# Reshaping a minibinder against a KTSC domain-containing protein

The target, a KTSC domain-containing protein from Aurantimonas manganoxydans, or possibly one domain of it: MNSAGGDLIQSRRLGRSALFPRETMLRILAVLLLMTTVAHADDVLDRVKQVNNVRYAALTPSGSSVRAVVYDRHDTQVVRKLCEVSSDFRYVFIVPLGEFNKAHRELNRVPITRTVQHSCKG

The starting minibinder, 66 residues long: QEKLSDEEKMNIFQYALEIAEEKKAKGIKKPIIFEVPKEYEMYAKDLEKFLEKNMGKDSFKIVIVD

Folding the sequences together gives this model.
């Protein structure tokens, strides 16, 4: 087990002036950008999920809007709080919990329901 | 509020797709039936094109409901 586990690839090998051609630097930068993007999206989503009365939430792929399943769709404080989670949010889309439960109750049916859209910029 | 903006429409379509994908991940093998309320009937053709692109023709059906 430990006799060959330390192959030539070692994590402590960091100083490498001659080992950082442009291609290798670009790959490192790309990995760092990917890791930063994932960490940022998780951070924002975690804050969204901590907003009181939000049961479930998801960001749009661009991260510019949030869709939240809420206990009470008339709770305007939820909308205001969601808009404060990120200055980048343009919209909050509210899905009432009852409609969410209907969509997940029947196995092969999906109701098309209107989400309630709120602008955060205005 | 009679018309949906393009952004509202795409959010509604994307949400429906996400639910359908969750159901397929849980093992649903039947075509997913998307129920469009009568007030959204004018968007059914747009929904059909969206779903064909993202799920494939044989994976879904659209019905109008009251």
């Amino acid at each position: 087990m430990n006799s060959a586990g330390g192959d030539l690839i070692q994590s402590r090998r960091l100083g490498r002036s001659a080992l950082f051609p442009r291609e290798t630097m670009l790959r490192i930068l790309a990995v760092l950008l990917l890791m930063t993007t994932v960490a940022h999206a998780d951070d924002v989503l975690d804050r969204v999920k901590q907003v009181n009365n939000v049961r479930y939430a998801a960001l749009t792929p661009s991260g510019s809007s949030v869709r939240a399943v809420v206990y009470d769709r008339h709770d305007t404080q939820v909308v205001r709080k969601l808009c404060e989670v990120s200055s980048d949010f343009r919209y909050v889309f509210i899905v009432p919990l009852g409609e969410f439960n209907k969509a997940h109750r029947e196995l092969n049916r999906v109701p098309i329901t209107r989400t309630v859209q709120h602008s955060c910029k205005g | 509020q009679e018309k949906l903006s393009d952004e509202e429409k795409m959010n509604i379509f994307q949400y429906a797709l996400e639910i359908a994908e969750e159901k397929k991940a849980k093992g649903i093998k039947k075509p997913i039936i998307f129920e469009v309320p009568k007030e959204y009937e004018m968007y059914a053709k747009d929904l059909e094109k969206f779903l064909e692109k993202n799920m494939g023709k044989d994976s879904f059906k659209i019905v109008i409901v009251d």

The site combines strands, a helix and a long loop. The binder's first helix lies across target residues R67, Y91, F93, A103 and H104, while its first strand pairs backbone to backbone with the target's stretch from N108 to I112. Target arginines R67, R109 and R114 bring positive charge to this surface.

All structures here are generated by a model, and every effect on binding is predicted by scoring them rather than measured. Each round makes replacements in the best design so far, the parent, and they carry forward only if the variant beats it.

## Round 1: E8L + I19V + K30E

Binder E8 forms a salt bridge with target R114 and touches Q117, I19 rests on target A103, H104 and V110, and K30 meets target N108. What follows from leucine, valine and glutamate in their places?

Predicted affinity increases greatly, and this variant becomes the parent. L8 settles against target F93, T115 and Q117, with a backbone hydrogen bond to Q117, while V19 and E30 keep the old partners. Better nonpolar packing at position 8 is a plausible cause, though no replacement is tested alone.

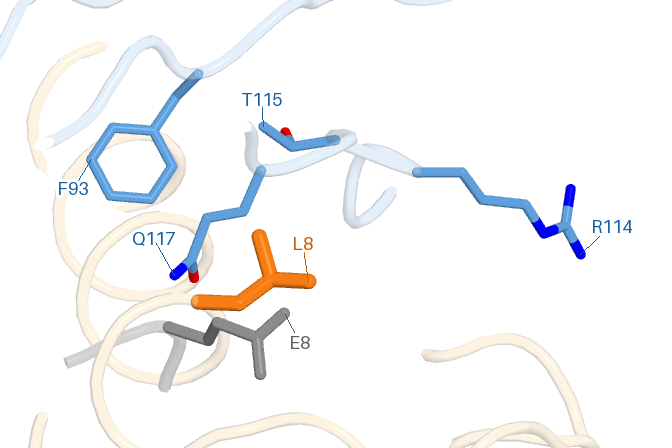
E8L beside target F93, R114, T115 and Q117, with the old side chain gray, the new one orange and the target's residues blue. In every panel, a dashed line is a polar contact in that particular model; some don't hold up in repeat predictions, and the text doesn't count them.

## Round 2: E18L

On the binder's first helix, E18 pairs with target R67. Can leucine serve here too?

The variant is a much poorer predicted binder. L18 only grazes target A58, and the salt bridge is gone. This position probably needs a charge partner for the arginine more than a nonpolar surface.

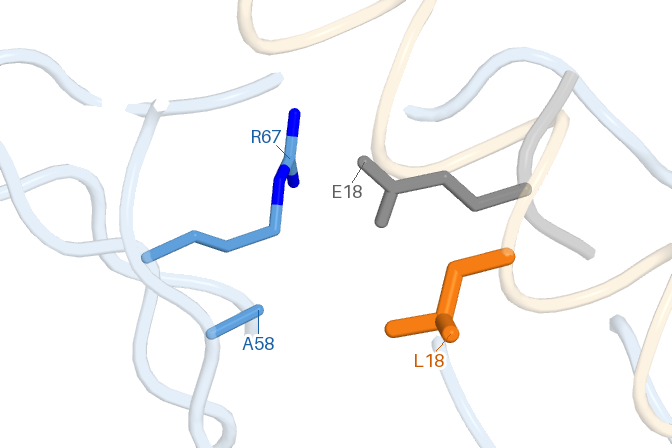
E18L with target A58 and R67.

## Round 3: A20K + E22V + E39L

Binder A20 and E22 lightly brush target V110 and H104, respectively, and E39 pairs with target R114. How do a lysine and two nonpolar side chains fare?

Predicted affinity decreases sharply, and the model finds no reliable placement for the binder. Lysine may crowd the space beside target V110, but there are no contacts to confirm it.

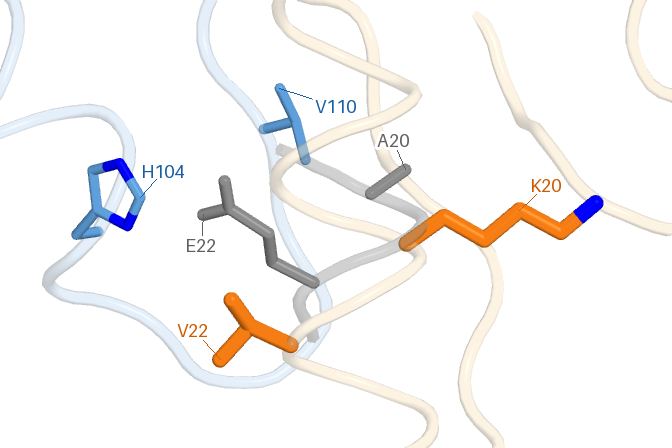
E22V and A20K near target H104 and V110.

## Round 4: S5Q

S5, just before the binder's first helix, hydrogen-bonds to target Q117. What does a longer polar side chain do?

It is far inferior by the score. Q5 makes no lasting contact, and binder L8 and I12 both lose their packing against target T115. The short serine seems to help seat this end of the helix.

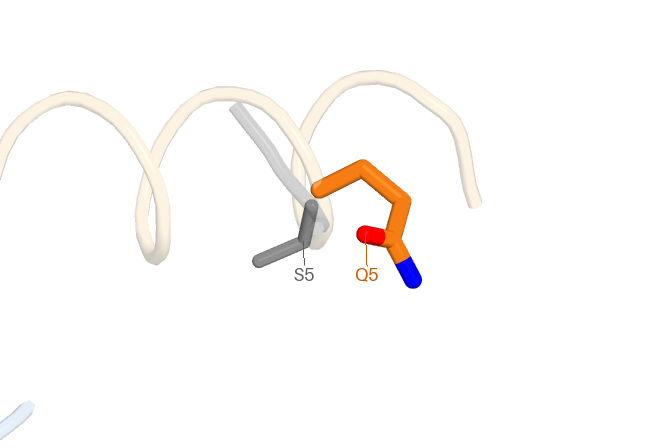
S5Q, with no target residue near enough to be drawn.

## Round 5: E18S + K23P + E39R

Binder E18 and E39 pair with target R67 and R114, while K23 hydrogen-bonds to the target backbone at A103 and R109. What happens with serine at 18, proline at 23 and arginine at 39?

The result is a far poorer predicted binder, without a dependable pose. Proline cannot supply lysine's hydrogen bonds and may distort the helix, and losing the acid at 18 probably adds to the cost.

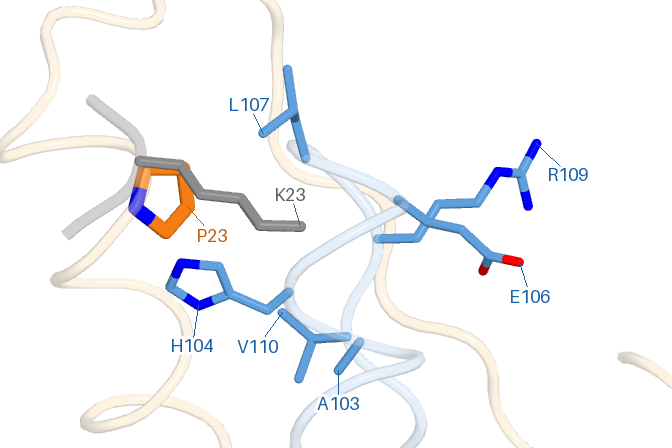
K23P among target A103, H104, L107, R109 and V110.

## Round 6: Q14E + Y15D + I32S

Binder Q14 skims target R67, Y15 lies against target R67 and T113, and I32 covers target N108 and V110. How does the interface take two acids and a serine?

Predicted affinity decreases steeply, leaving the binding geometry uncertain. Removing two large packing side chains may outweigh any attraction to the arginine.

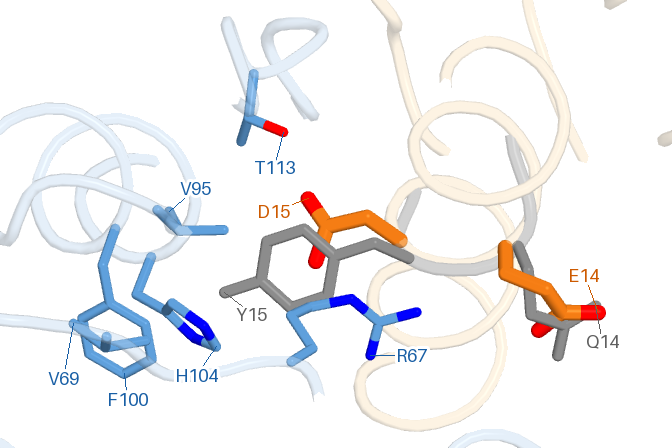
Y15D and Q14E near target R67, H104 and T113.

## Round 7: S5Y + N11R + E35F

Binder S5 and N11 hydrogen-bond to target Q117 and R67, respectively, and E35 forms a salt bridge with target R109. What comes of enlarging all three?

The variant is far inferior by the score, and no convincing complex emerges. Likely liabilities include an arginine facing target R67 and the loss of the serine and glutamate interactions.

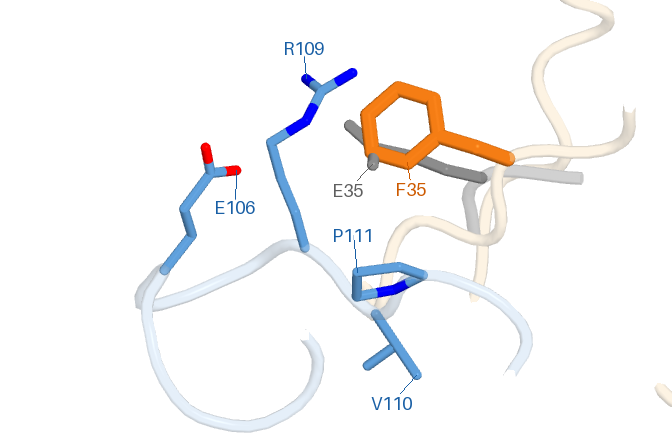
E35F beside target E106, R109, V110 and P111.

## Round 8: K9R + E39R + V63E

Binder K9 has no stable contact, E39 pairs with target R114, and V63, on the second strand, just reaches target R109. Where does rearranging the charges lead?

It gives a better predicted binder, which becomes the parent. E63 forms a salt bridge with target R109, and R9 remains unengaged. R39 sits near the like charge of target R114, which now pairs with binder E2. The new bridges may outweigh that repulsion, though the individual effects are unresolved.

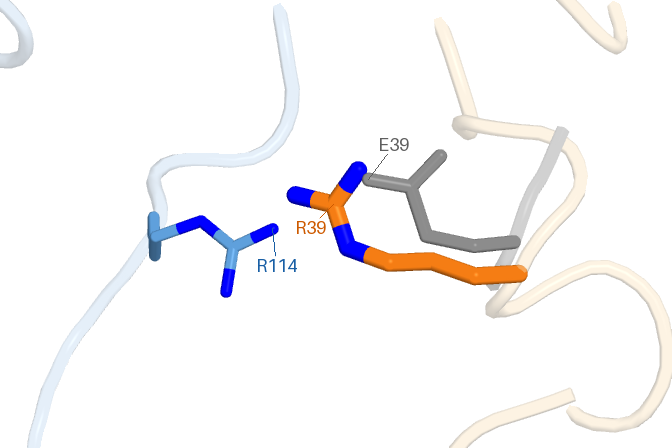
E39R next to target R114.

## Round 9: E7T + Y15W + E30N

Binder E7 touches target Y91, Y15 meets target R67, H104 and T113, and E30 contacts target N108. What is the effect of a larger ring and two fewer acids?

Predicted affinity decreases. T7 stays on target Y91, but N30 disengages. W15 keeps target R67 and trades H104 and T113 for V95, F100 and A103. The added nonpolar contact apparently fails to offset the other changes.

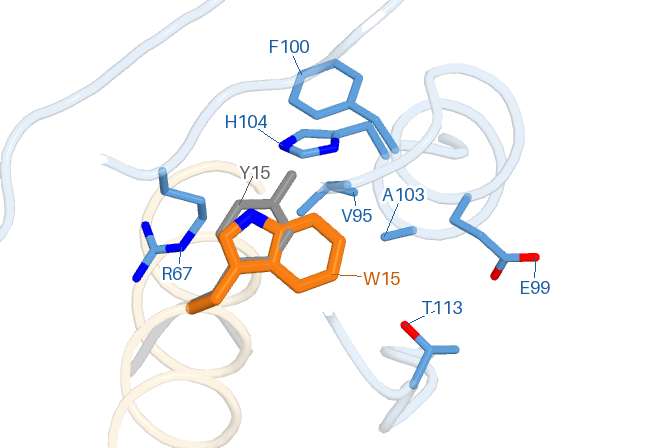
Y15W among target R67, V95, F100, A103, H104 and T113.

## Round 10: A16R + E18Q + F34M

Binder A16 sits at the edge of target V110 and I112, E18 pairs with target R67, and F34 leans on target V110. Do arginine, glutamine and methionine suit these places?

By the score they are far inferior, and the binder cannot be placed with confidence. Arginine probably fits badly beside the nonpolar patch, and glutamine lacks the charge for a salt bridge.

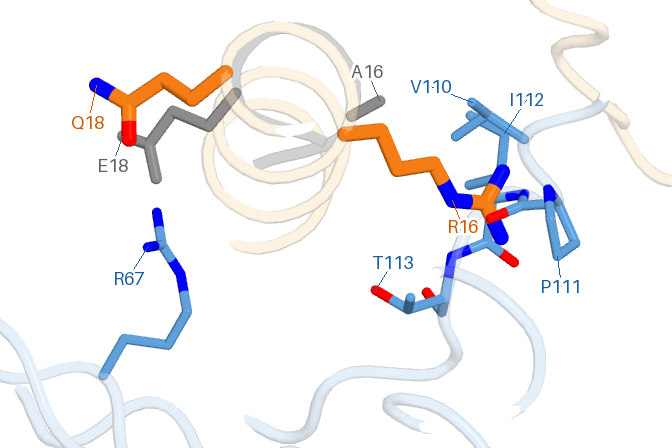
A16R and E18Q with target R67, V110 and I112.

## Round 11: K23R + I28V + E35R

Binder K23 now bonds to the target backbone at A103, R105, L107 and R109. I28 touches target L107 and N108, and E35 pairs with target R109. What do two arginines and a valine bring?

They bring a large decrease in predicted affinity and no trustworthy pose. R35 may repel target R109, and arginine's broad tip may not fit where lysine's compact one does.

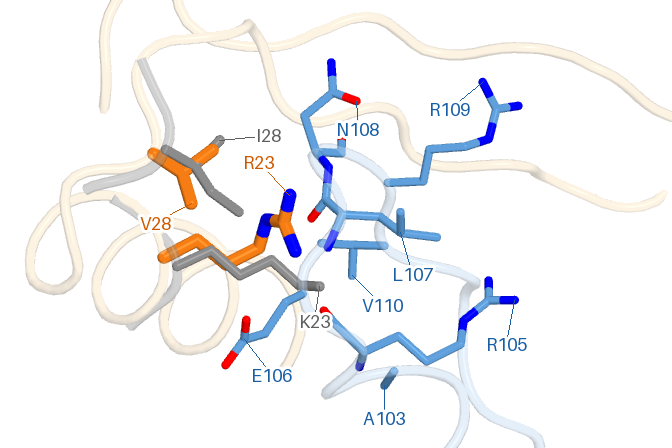
K23R and I28V near target A103, R105, L107, N108 and R109.

## Round 12: E22Q + I33K + R39S

Binder E22 hydrogen-bonds to target H104, I33 rests against target R109, and R39 lies near target R114. How does the balance shift with glutamine, lysine and serine?

This is a poorer predicted binder. S39 gains a hydrogen bond to target R114, but Q22 scarcely reaches target H104. K33 keeps the strand pairing while putting positive charge beside target R109, so one repulsion seems to be exchanged for another.

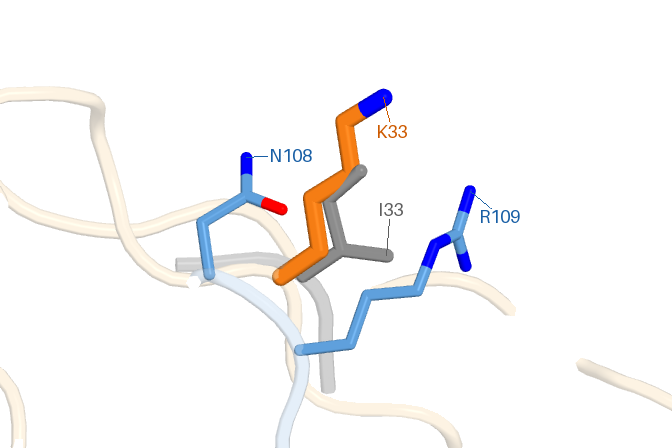
I33K beside target N108 and R109.

## Round 13: L8T + E22S + K23V

Binder L8 nestles against target F93, T115 and Q117, E22 bonds to target H104, and K23 holds the target loop's backbone. Will shorter side chains do?

Predicted affinity decreases greatly. T8 hydrogen-bonds to target Q117 but gives up the packing, while S22 and V23 only graze target H104 and L107. Both ends of the helix appear to lose their grip.

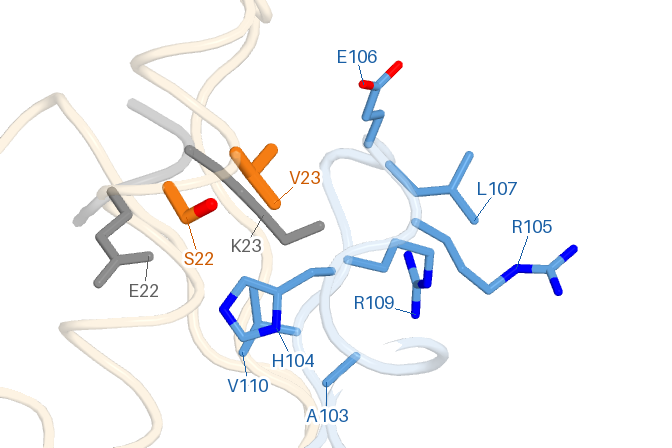
K23V and E22S with target A103, H104, L107 and R109.

## Round 14: E7R + L8T + I28F

Binder E7 lies on target Y91, L8 on target F93, T115 and Q117, and I28 on target L107 and N108. What if threonine at 8 comes with arginine at 7 and phenylalanine at 28?

The combination is far inferior by the score. F28 adds contact with target E106, but R7 leaves Y91 and T8 hardly meets the target. As in round 13, losing the leucine is a reasonable suspect.

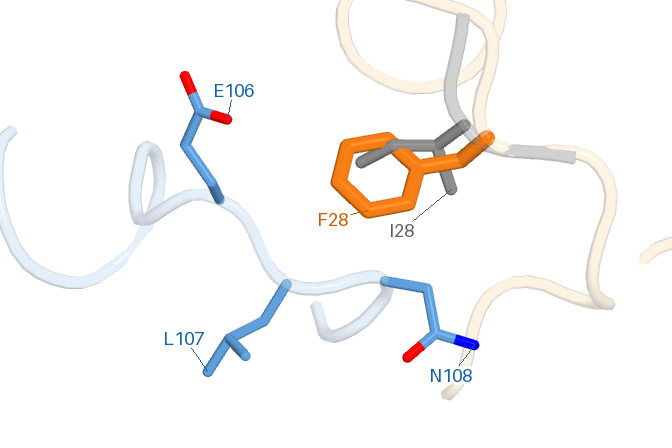
I28F against target E106, L107 and N108.

## Round 15: V19W + I33T + E35V

Binder V19 touches target A103 and V110, while I33 and E35 both contact target R109, the latter through a salt bridge. How do tryptophan, threonine and valine compare?

They make a much poorer predicted binder. W19 additionally reaches target F100 and H104, and T33 and V35 retain their backbone bonds. However, the salt bridge from 35 disappears, as does binder N11's bond to target R67. Strand pairing alone seems insufficient, and the tryptophan may also shift the helix.

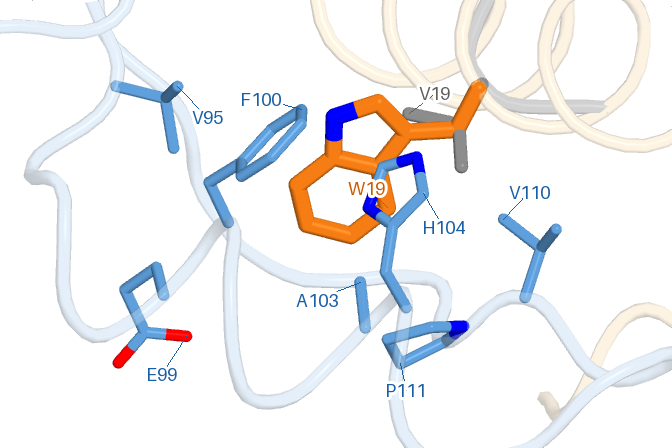
V19W among target F100, A103, H104 and V110.

## Round 16: K23F + I32S + V36I

Binder K23 bonds to the target backbone, I32 covers target N108 and V110, and V36 brushes target I112. What results from moving nonpolar bulk from 32 to 23 and 36?

Predicted affinity decreases markedly. F23 lies against target H104, N108 and V110, and I36 against I112, while S32 keeps only a trace of contact. The new packing probably cannot replace lysine's hydrogen bonds and the lost isoleucine.

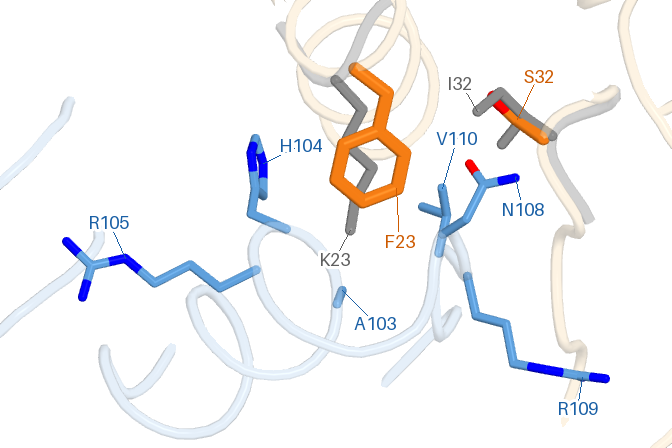
K23F and I32S near target H104, N108 and V110.

## Round 17: L8S + Y15Q + F34W

Binder L8 contacts target F93, T115 and Q117, Y15 meets target R67, H104 and T113, and F34 touches target V110. What about two smaller polar residues and a larger ring?

The variant is far inferior by the score. W34 extends to target I112, but S8 keeps only target Q117, and Q15 loses target H104. Thinner packing along the helix is the likely cost.

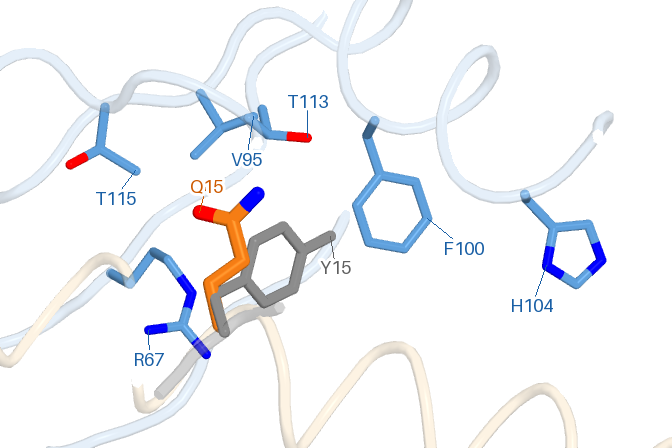
Y15Q with target R67, H104 and T113.

## Round 18: N11E

Binder N11 hydrogen-bonds to target R67 and rests on F93. What does glutamate do there?

Predicted affinity increases, and the replacement is kept. E11 forms a salt bridge with target R67 while staying on F93, and binder Y15 gains a hydrogen bond to target H104. A second acid beside the arginine, joining binder E18, probably explains the gain.

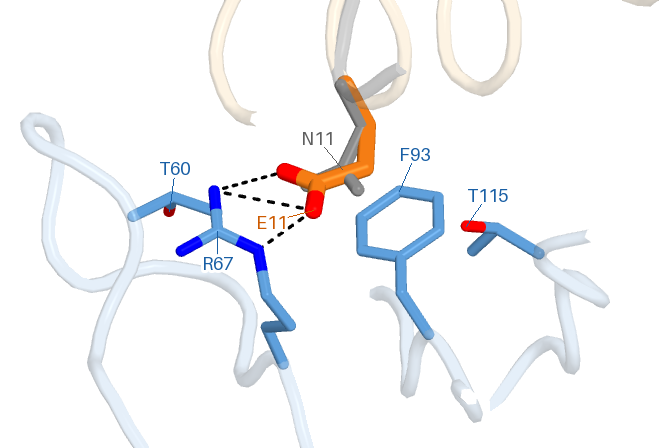
N11E beside target T60, R67, F93 and T115.

## The resulting design

The best design comes from round 18 and carries E8L + K9R + N11E + I19V + K30E + E39R + V63E. It is a far better predicted binder than the start, with a confidently modelled interface.

Its sequence: QEKLSDELRMEIFQYALEVAEEKKAKGIKEPIIFEVPKRYEMYAKDLEKFLEKNMGKDSFKIEIVD

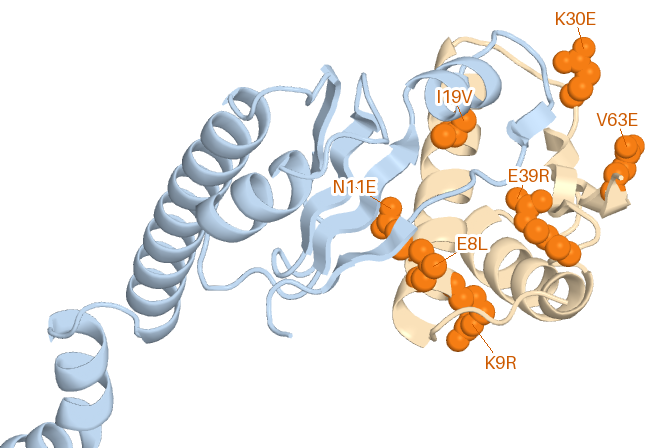
The whole final complex, with the target pale blue, the binder pale orange and side chains that differ from the start as orange spheres.

## What does this target want from a binder?

The predictions favor acids at binder positions 11 and 18, facing target R67, and a short hydrogen-bonding serine at 5, beside target Q117. These preferences have the clearest support, since each rests on a single replacement.

Combined replacements suggest the rest. On the binder's helix, the predictions favor leucine at 8 against target F93 and T115, tyrosine at 15, glutamate at 22 toward target H104, and lysine at 23 to bond with the target backbone. The paired strand does best with nonpolar side chains at 32 to 34, along target N108 to V110, and acids at 35 and nearby 63 complement target R109.

The predictions generally disfavor shrinking the packing residues, trading the salt bridges to target R67 and R109 for nonpolar bulk, or placing positive charge beside those two arginines. Like charge at binder 39, near target R114, is tolerated in the best design. Larger aromatic side chains often add contacts, yet no variant introducing one beats its parent.